# Fitting a nanobody to a cyanobacterial TIGR03792 protein

The surface this nanobody covers is made of β-strands, neighbouring helices and a few loop residues on a TIGR03792 family protein from Cyanobacteriota. Along the strands, acidic side chains lie among nonpolar ones, while the helices present both positive and negative charges. All three of the nanobody's binding loops (CDR1, CDR2 and CDR3) reach this surface, along with a little of its framework.

Target sequence: MVIEWLTFEMAPEHRERFIQADTEIWTAALSQYSGFVSKEIWIDPARENQVTAVIRWSTREAWKSIPGDALEPVAQRFNQALEFDYEMVESREFQVRRFPTTT

Starting nanobody: AVQLQASGGGFVQPGGSLRLSCAASGFVNDIVIMGWFRQAPGKEREFVSAINVRLFKTYYADSVKGRFTISRDNSKNTVYLQMNSLRAEDTATYYCAARTQGDLRYLNDMDYWGQGTQVTVSS

Here is the predicted structure of the unmutated complex.
């Protein structure tokens, strides 16, 4: 399992709209791929201008095999739905080394 | 590692056009940003244009807005810079650069740099 970890910045008054559009557009599109496991949205209470997306993929291959041609229209629709500017300020990848125990 | 190969430079008259290409190889799936910088003799390297390849967002220096267009061929890991309405002040060595994961706030902090390609606009 691989974690895609992305942090975005925007004006604080736009944060809720960003999260809503992300759910409606990006999460909806990515959830159609068999490698998609889950997505969470994290906020840091001390940083009102930031949103962190944490995406879990079954394998790196399943994530990285998604064609850029398939993702570009999703990104264009997302960027058009937002009438404000935002930036991706951090991008990280993690490999899950140990999984939580289920009881 | 990422390797970058820039091409397409040359001589052109003012008002002319050139198209630069930058092909990425190696660990290309680690790339988040690809961009173009330029440096004229005796000047500091300056930002020209960039694209975030995950968001498909484009960025331009004010001096090139409306004249230059950055684009990407997703199937070839190649970024293009279409330069139209060229001026003498566009004369420089043009560098392709890439940024991988980490802090992305400062576009001048690129991780990998290609060889320069010379663009000369002569009056």
């Amino acid at each position: 399992m691989v974690i895609e970890w992305l942090t975005f910045e925007m004006a604080p008054e736009h944060r809720e709209r960003f999260i809503q559009a992300d759910t409606e557009i990006w999460t909806a599109a990515l959830s159609q791929y068999s490698g998609f496991v889950s997505k969470e949205i994290w906020i840091d209470p001390a940083r009102e201008n930031q949103v962190t997306a944490v995406i879990r993929w079954s394998t790196r291959e399943a994530w990285k095999s998604i064609p850029g041609d398939a993702l570009e229209p999703v990104a264009q629709r997302f960027n058009q739905a937002l009438e404000f500017d935002y930036e991706m300020v951090e991008s990280r990848e993690f490999q899950v080394r140990r999984f939580p125990t289920t009881t | 590692a990422v390797q970058l190969q820039a091409s397409g430079g040359g001589f052109v008259q003012p008002g002319g056009s050139l198209r630069l290409s930058c092909a990425a190889s190696g660990f290309v799936n680690d790339i988040v940003i690809m961009g173009w910088f330029r440096q004229a003799p005796g000047k500091e390297r300056e930002f020209v244009s960039a694209i975030n390849v995950r968001l498909f967002k484009t960025y331009y220096a004010d001096s090139v807005k409306g004249r230059f267009t950055i684009s990407r061929d997703n199937s070839k890991n190649t970024v293009y810079l279409q330069m139209n309405s060229l001026r003498a002040e566009d004369t420089a060595t043009y560098y392709c650069a890439a940024r991988t994961q980490g802090d992305l706030r400062y576009l001048n902090d690129m991780d990998y740099w290609g060889q320069g390609t010379q663009v000369t606009v002569s009056s």

Every structure and every effect on binding described here is computed rather than measured. Residues are numbered sequentially along each chain, without an antibody numbering scheme. Each variant is made from the running best and compared with it, and all mutations are in the binder.

## The three loops

Q: What happens with Leu55→Ile in CDR2?

A: The mutation is predicted to strengthen binding, and this variant becomes the running best. Leu55 lies against target Phe8, Tyr86 and Met88. Isoleucine gives up Phe8 but keeps the other two, as well as a backbone hydrogen bond to target Asn79. Its branching close to the backbone may fit this nonpolar patch better. Among several shifts elsewhere, binder Asp30 gains a salt bridge to target Lys64.

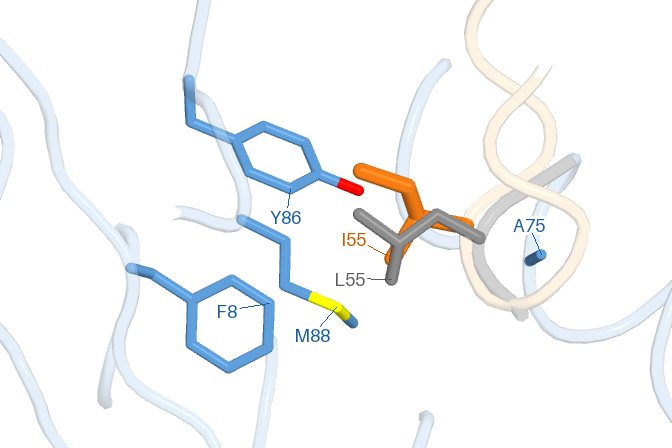
Leu55→Ile beside target Phe8, Tyr86 and Met88, with the old side chain in gray, the new one in orange and target residues in blue. Only one of the repeated predictions is pictured each time, with dashes for its possible hydrogen bonds; only those that persist from model to model count as bonds in the text.

Q: How does Gln101→Gly in CDR3 fare?

A: It is predicted to be harmless, and the running best stays as it is. Gln101 only grazes target Ser91, Arg92 and Glu93, and glycine keeps a faint contact with Ser91. The glutamine side chain appears to contribute little.

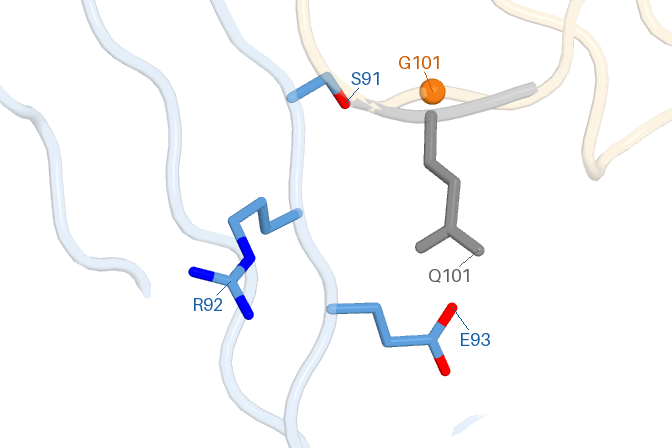
Gln101→Gly near target Ser91, Arg92 and Glu93.

Q: What does Asp30→Tyr do in CDR1?

A: The modelled interaction gets weaker, so Asp30 stays. Aspartate forms salt bridges with both Arg60 and Lys64 on a target helix, whereas tyrosine merely rests against Arg60. A neutral ring is probably a poor substitute for a negative charge beside two basic residues.

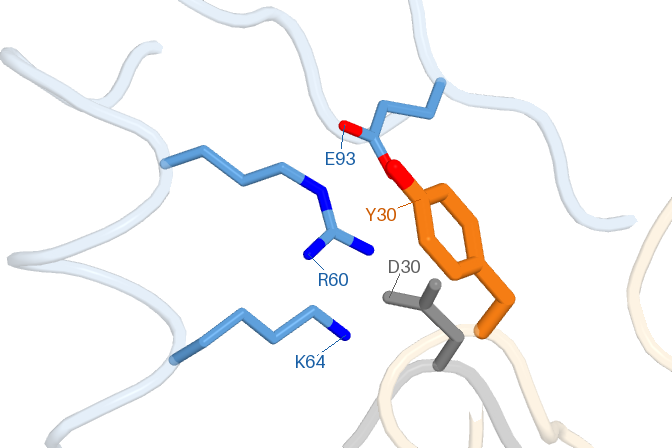
Asp30→Tyr with target Arg60, Lys64 and Glu93.

Q: What is the effect of Arg105→Asp in CDR3?

A: This variant underperforms in silico and is set aside. Arg105 forms a salt bridge with target Glu9 and leans on target Val89, while aspartate holds no lasting contact. It is likely too short to cover the valine, and it carries the same charge as the glutamate.

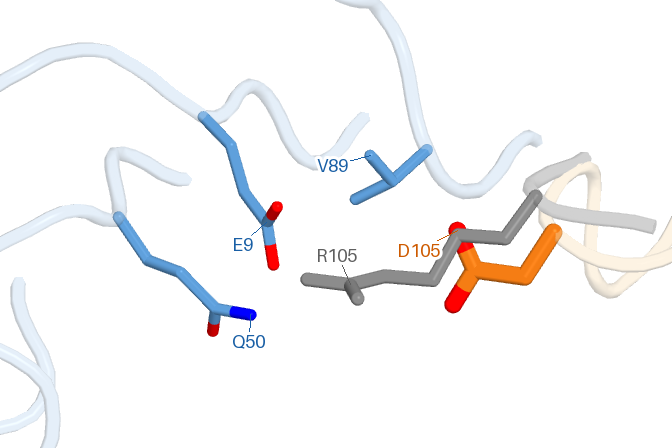
Arg105→Asp with target Glu9, Gln50 and Val89.

Q: How does Asn29→Ser in CDR1 compare?

A: Predicted binding is about the same, and Asn29 is retained. Serine loses asparagine's hydrogen bond to the backbone of target Lys64. It still touches that lysine and bonds to it through its own backbone, which may be why the exchange matters so little.

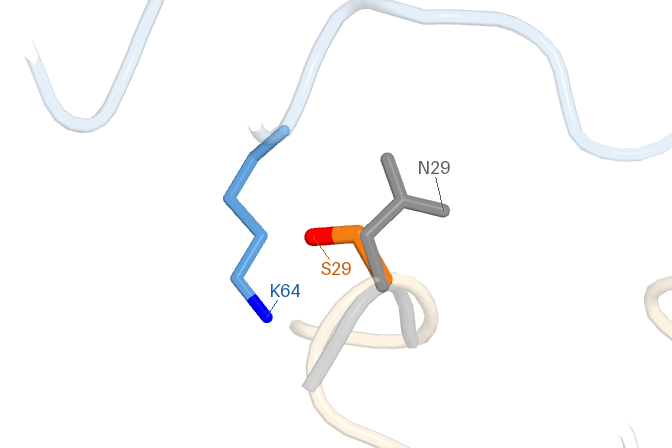
Asn29→Ser next to target Lys64.

## The helical face and nearby residues

Q: What comes of combining Phe56→His in CDR2 with Tyr106→Asn in CDR3?

A: The pair outperforms the running best in silico, and both mutations are carried forward. Phe56 touches Glu72 and Ala75 on a target helix, while the smaller, more polar histidine touches only Glu72. Position 106 has no persistent target contact with either side chain. Meanwhile, binder Arg54 comes to rest on target Met88 and binder Ile55 on target Glu87, so CDR2 may be seated better. Neither mutation can be credited alone.

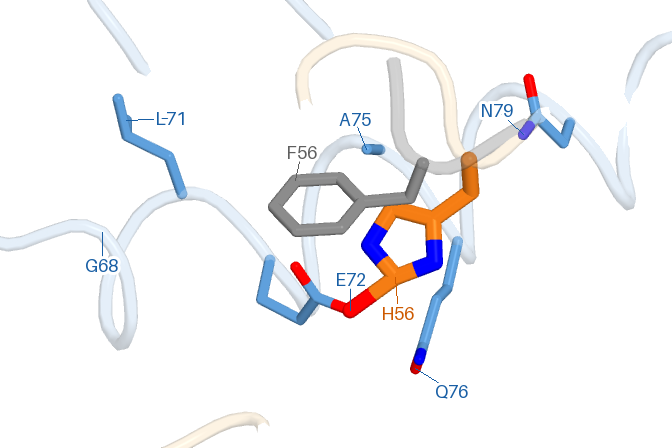
Phe56→His among target Leu71, Glu72, Ala75 and Gln76.

Q: What does Asn29→Glu do in CDR1?

A: The modelled interaction hardly changes, and the running best stands. Glutamate lies against target Lys64 without forming a salt bridge. As with serine, the bond made by the binder's backbone survives and the one made by the asparagine side chain goes. A nearby opposite charge does not guarantee a gain.

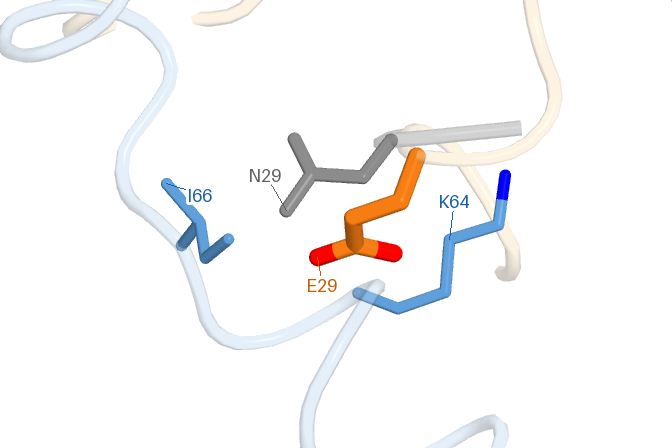
Asn29→Glu beside target Lys64 and Ile66.

Q: How do Ile55→Gly and His56→Phe fare together in CDR2?

A: They are predicted to weaken binding greatly, and neither is kept. Gly55 preserves the backbone bond to target Asn79 but has no side chain to cover target Tyr86, Glu87 and Met88. Phe56 regains target Ala75, while binder Asp30 loses its salt bridge to target Lys64. The uncovered patch is a likely cause, though this variant does not separate the two mutations.

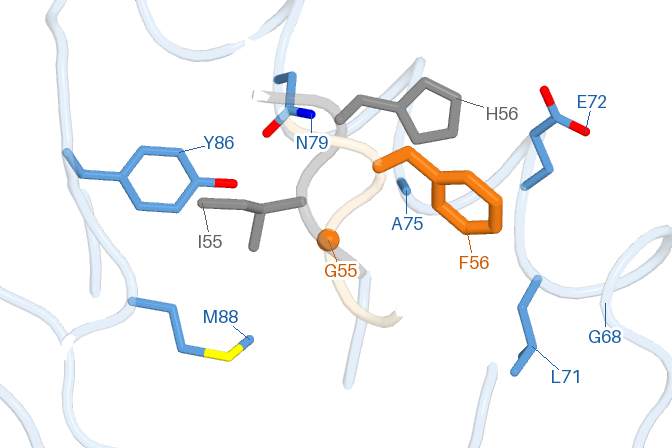
Ile55→Gly and His56→Phe with target Glu72, Ala75, Asn79, Tyr86 and Met88.

Q: What about Asp30→Leu in CDR1 with Ile55→Val in CDR2?

A: The modelled interaction gets much weaker, and the pair is dropped. Leu30 cannot make aspartate's salt bridges to target Arg60 and Lys64, and it only skims the surface. Val55, a carbon smaller than isoleucine, keeps target Met88 and Asn79 but no longer reaches target Tyr86 or Glu87. Binder Lys57 also loses its salt bridge to that glutamate. Both lost charge pairing and reduced packing could contribute.

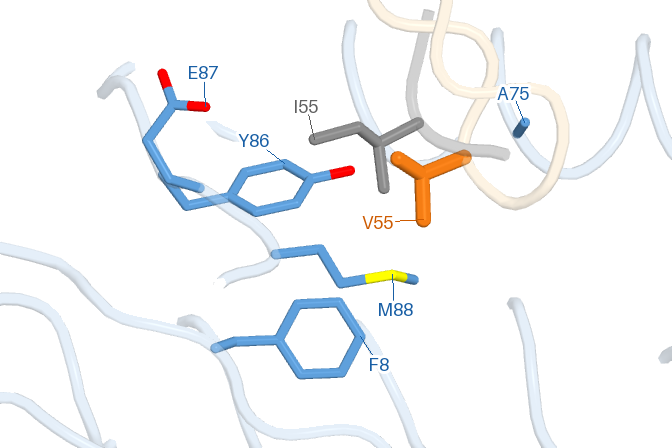
Ile55→Val with target Phe8, Tyr86, Glu87 and Met88.

## The strands under CDR3 and the helix under CDR2

Q: What follows from Arg105→Trp in CDR3?

A: The mutation is predicted to be very harmful, so Arg105 remains. The variant cannot be placed reliably on the target, which leaves its contacts unknown. Tryptophan has no charge to replace arginine's salt bridge with target Glu9, and its rigid ring may fit poorly where the flexible arginine lies on target Val89.

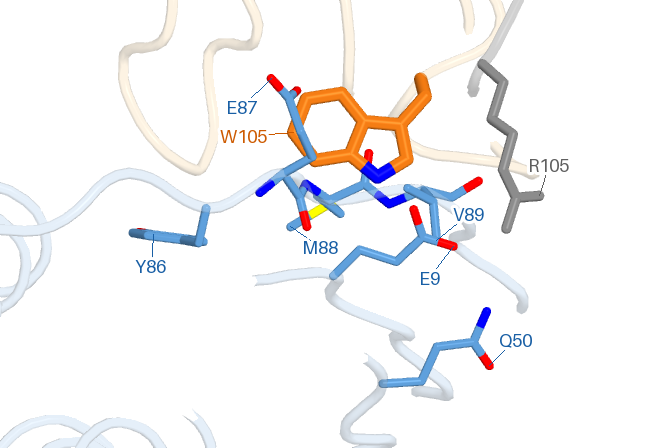
Arg105→Trp, laid onto the earlier design's pose, near target Glu9, Gln50, Glu87 and Val89.

Q: How does Asp103→His in CDR3 compare?

A: It performs about equally in silico and is not adopted. Asp103 only brushes target Val89 and Glu90, and histidine makes a hydrogen bond to that glutamate. Polar bonds compete with water, which may explain why this one brings no clear gain.

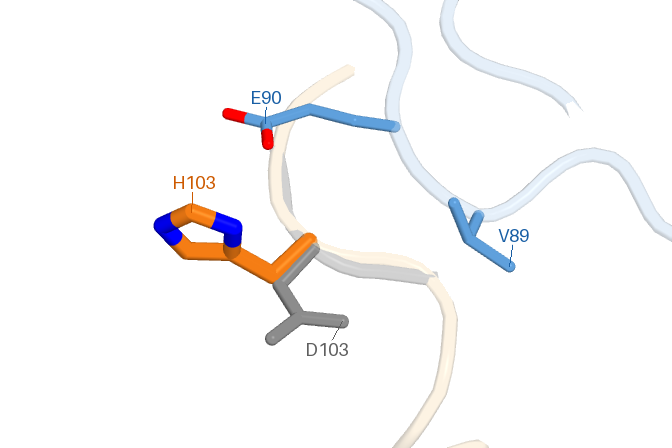
Asp103→His beside target Val89 and Glu90.

Q: What is the effect of His56→Leu in CDR2?

A: The modelled interaction gets stronger, making this the new running best. Where histidine touches only target Glu72, leucine lies along Glu72, Ala75 and Gln76 of the target helix. It plausibly suits the surface formed by the alanine and the carbon stems of its polar neighbours. In the binder's framework, Asn74 also gains a hydrogen bond to the backbone of target Gly68.

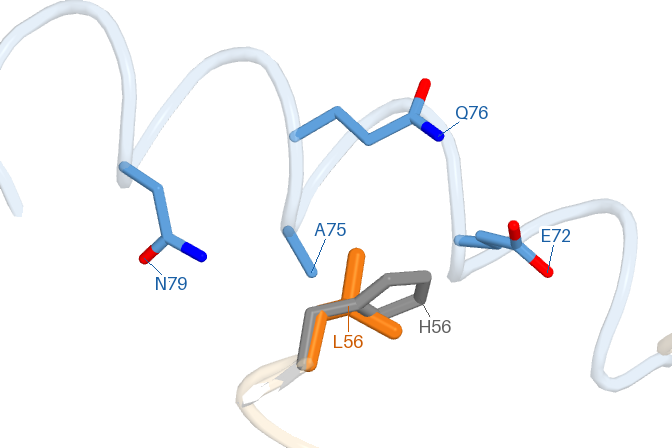
His56→Leu with target Glu72, Ala75, Gln76 and Asn79.

Q: What happens when Leu56→Tyr in CDR2 accompanies Leu104→Phe in CDR3?

A: The combination is predicted to weaken binding, and both leucines stay. Tyr56 loses touch with target Gln76. Phe104 keeps leucine's contacts with target Met88, Val89 and Glu90 and adds target Ser91, but binder Lys57 loses its salt bridge to target Glu87. The larger rings may nudge the loops out of position, though their separate effects are unknown.

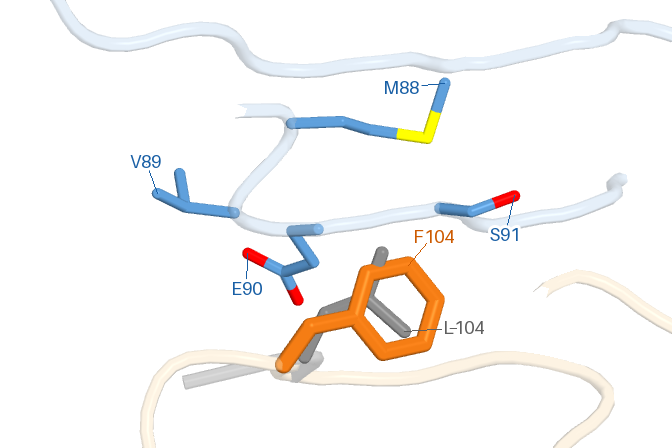
Leu104→Phe against target Met88, Val89, Glu90 and Ser91.

Q: And Asn29→Ile in CDR1 with Leu104→Val in CDR3?

A: This pair underperforms in silico and is not carried forward. Ile29 loses both hydrogen bonds to target Lys64, including the backbone bond that serine and glutamate preserve. Val104 touches the same target residues as leucine and keeps the backbone bond to target Val89. The contacts point toward position 29, but a looser fit from the smaller valine cannot be excluded.

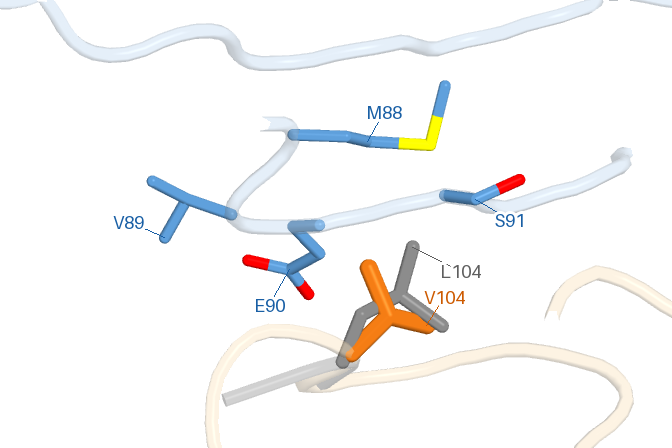
Leu104→Val against target Met88, Val89, Glu90 and Ser91.

Q: What does Asp103→Lys do in CDR3?

A: It is predicted to be harmless, without displacing the running best. In place of aspartate's glancing contacts, lysine settles against target Glu90 but forms no salt bridge there. In the framework, binder Arg72 gains a salt bridge to target Glu72, while binder Asn74 loses its bond to target Gly68. The charge at position 103 seems to matter little.

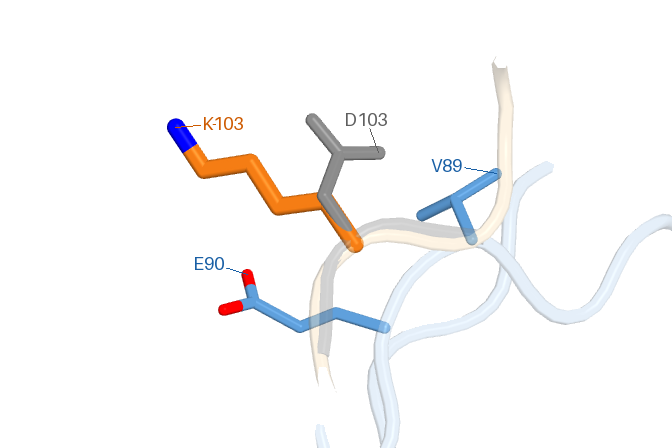
Asp103→Lys beside target Val89 and Glu90.

Q: How does Gly102→Asp in CDR3 fare?

A: It is predicted to weaken binding sharply, so glycine is kept. Both residues make a backbone-to-backbone hydrogen bond with target Ser91, but aspartate brings a negative charge close to target Glu90. Farther away, binder Asp30 loses its salt bridge to target Lys64. Repulsion is a plausible cause, as is crowding where the two backbones meet.

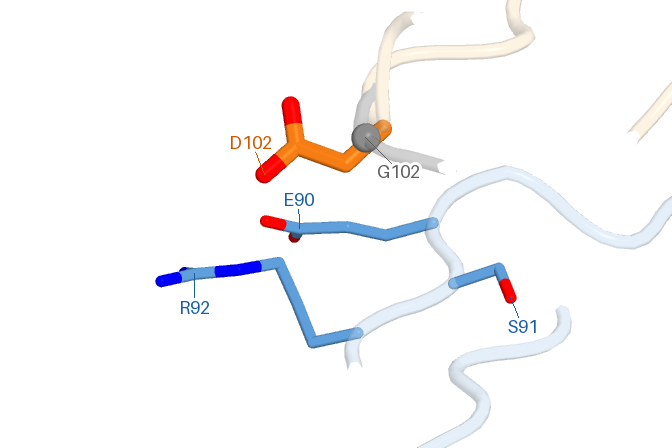
Gly102→Asp with target Glu90, Ser91 and Arg92.

## Around target Tyr86 and Glu87

Q: What does Ile55→Leu do in CDR2, now that its neighbour is Leu56?

A: The modelled interaction becomes far weaker, and Ile55 stays. Leucine again reaches target Phe8 and keeps target Tyr86 and Met88, but it loses target Glu87. Binder Lys57 shifts toward that tyrosine and loses its salt bridge to the glutamate. Isoleucine is thus favored over its isomer in two different backgrounds, which suggests that shape matters here beyond size or hydrophobicity.

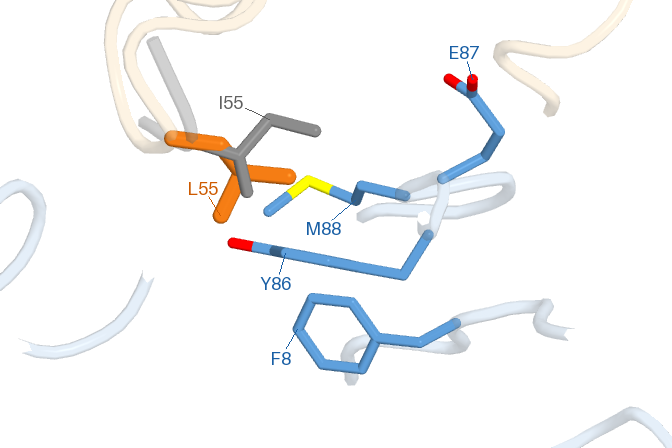
Ile55→Leu with target Phe8, Tyr86, Glu87 and Met88.

Q: What comes of Lys57→Leu in CDR2?

A: The mutation is predicted to be harmful and is left out. Lys57 forms salt bridges with target Asp85 and Glu87 and a hydrogen bond to the backbone of target Tyr86. Leucine simply rests on that tyrosine, which apparently does not make up for the missing positive charge in an acidic patch.

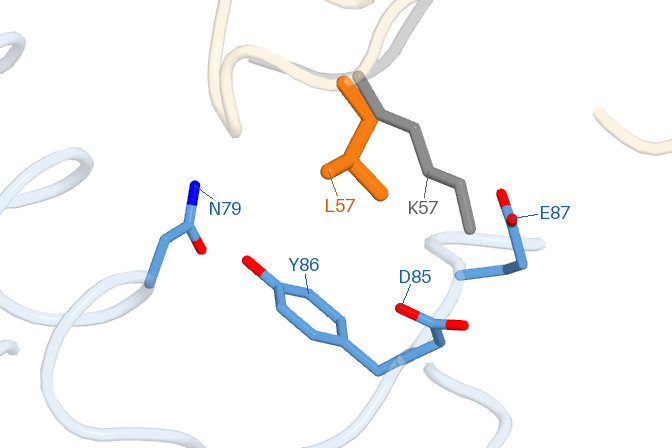
Lys57→Leu among target Asp85, Tyr86 and Glu87.

Q: How do Tyr59→Pro in CDR2 and Asp103→Tyr in CDR3 fare together?

A: The variant underperforms in silico, leaving the running best unchanged. Tyr59 lies against target Glu87 and hydrogen-bonds to it, whereas proline makes no stable contact. Binder Lys57 also loses its bond to the backbone of target Tyr86. Tyr103 sits against target Glu90, which aspartate only brushes. Since other mutations at 103 are tolerated, proline is the likelier cause, although it is not tested alone.

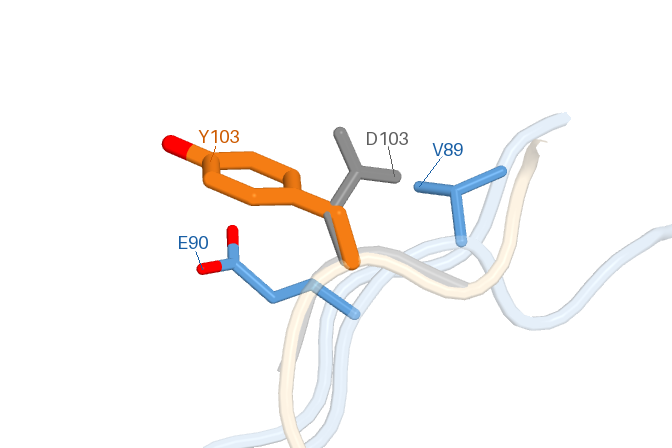
Asp103→Tyr beside target Val89 and Glu90.

## The whole interface

The best design overall is the variant that introduces His56→Leu. It differs from the start by Leu55→Ile, Phe56→Leu and Tyr106→Asn, though the contribution of Asn106 is never isolated. It far outperforms the start in silico, and its interface is predicted with confidence.

Final nanobody: AVQLQASGGGFVQPGGSLRLSCAASGFVNDIVIMGWFRQAPGKEREFVSAINVRILKTYYADSVKGRFTISRDNSKNTVYLQMNSLRAEDTATYYCAARTQGDLRNLNDMDYWGQGTQVTVSS

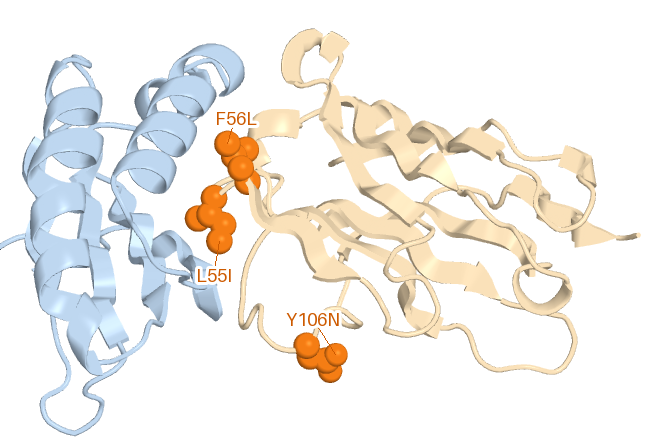
The whole final complex, with the target in pale blue, the binder in pale orange and the side chains that differ from the start as orange spheres.

The predictions favor a binder whose CDR2 offers aliphatic side chains of particular shapes: isoleucine at 55 against target Tyr86, Glu87 and Met88, and leucine at 56 along the target helix from Glu72 to Gln76. Around these, they favor complementary charges, with binder Asp30 facing target Arg60 and Lys64, binder Lys57 facing target Asp85 and Glu87, and binder Arg105 facing target Glu9. In CDR3, Gly102 and Leu104 bond backbone to backbone with target Ser91 and Val89. Binder Leu104 and Tyr59 both look worth keeping, though the evidence for each comes from paired mutations.

There is more freedom at binder positions 101 and 103, and position 29 accepts serine or glutamate, both of which keep the backbone bond to target Lys64. The predictions argue against removing or reversing the paired charges, placing aspartate at 102 next to target Glu90, and using leucine at 55. Shrinking the side chain at 55 is probably also best avoided.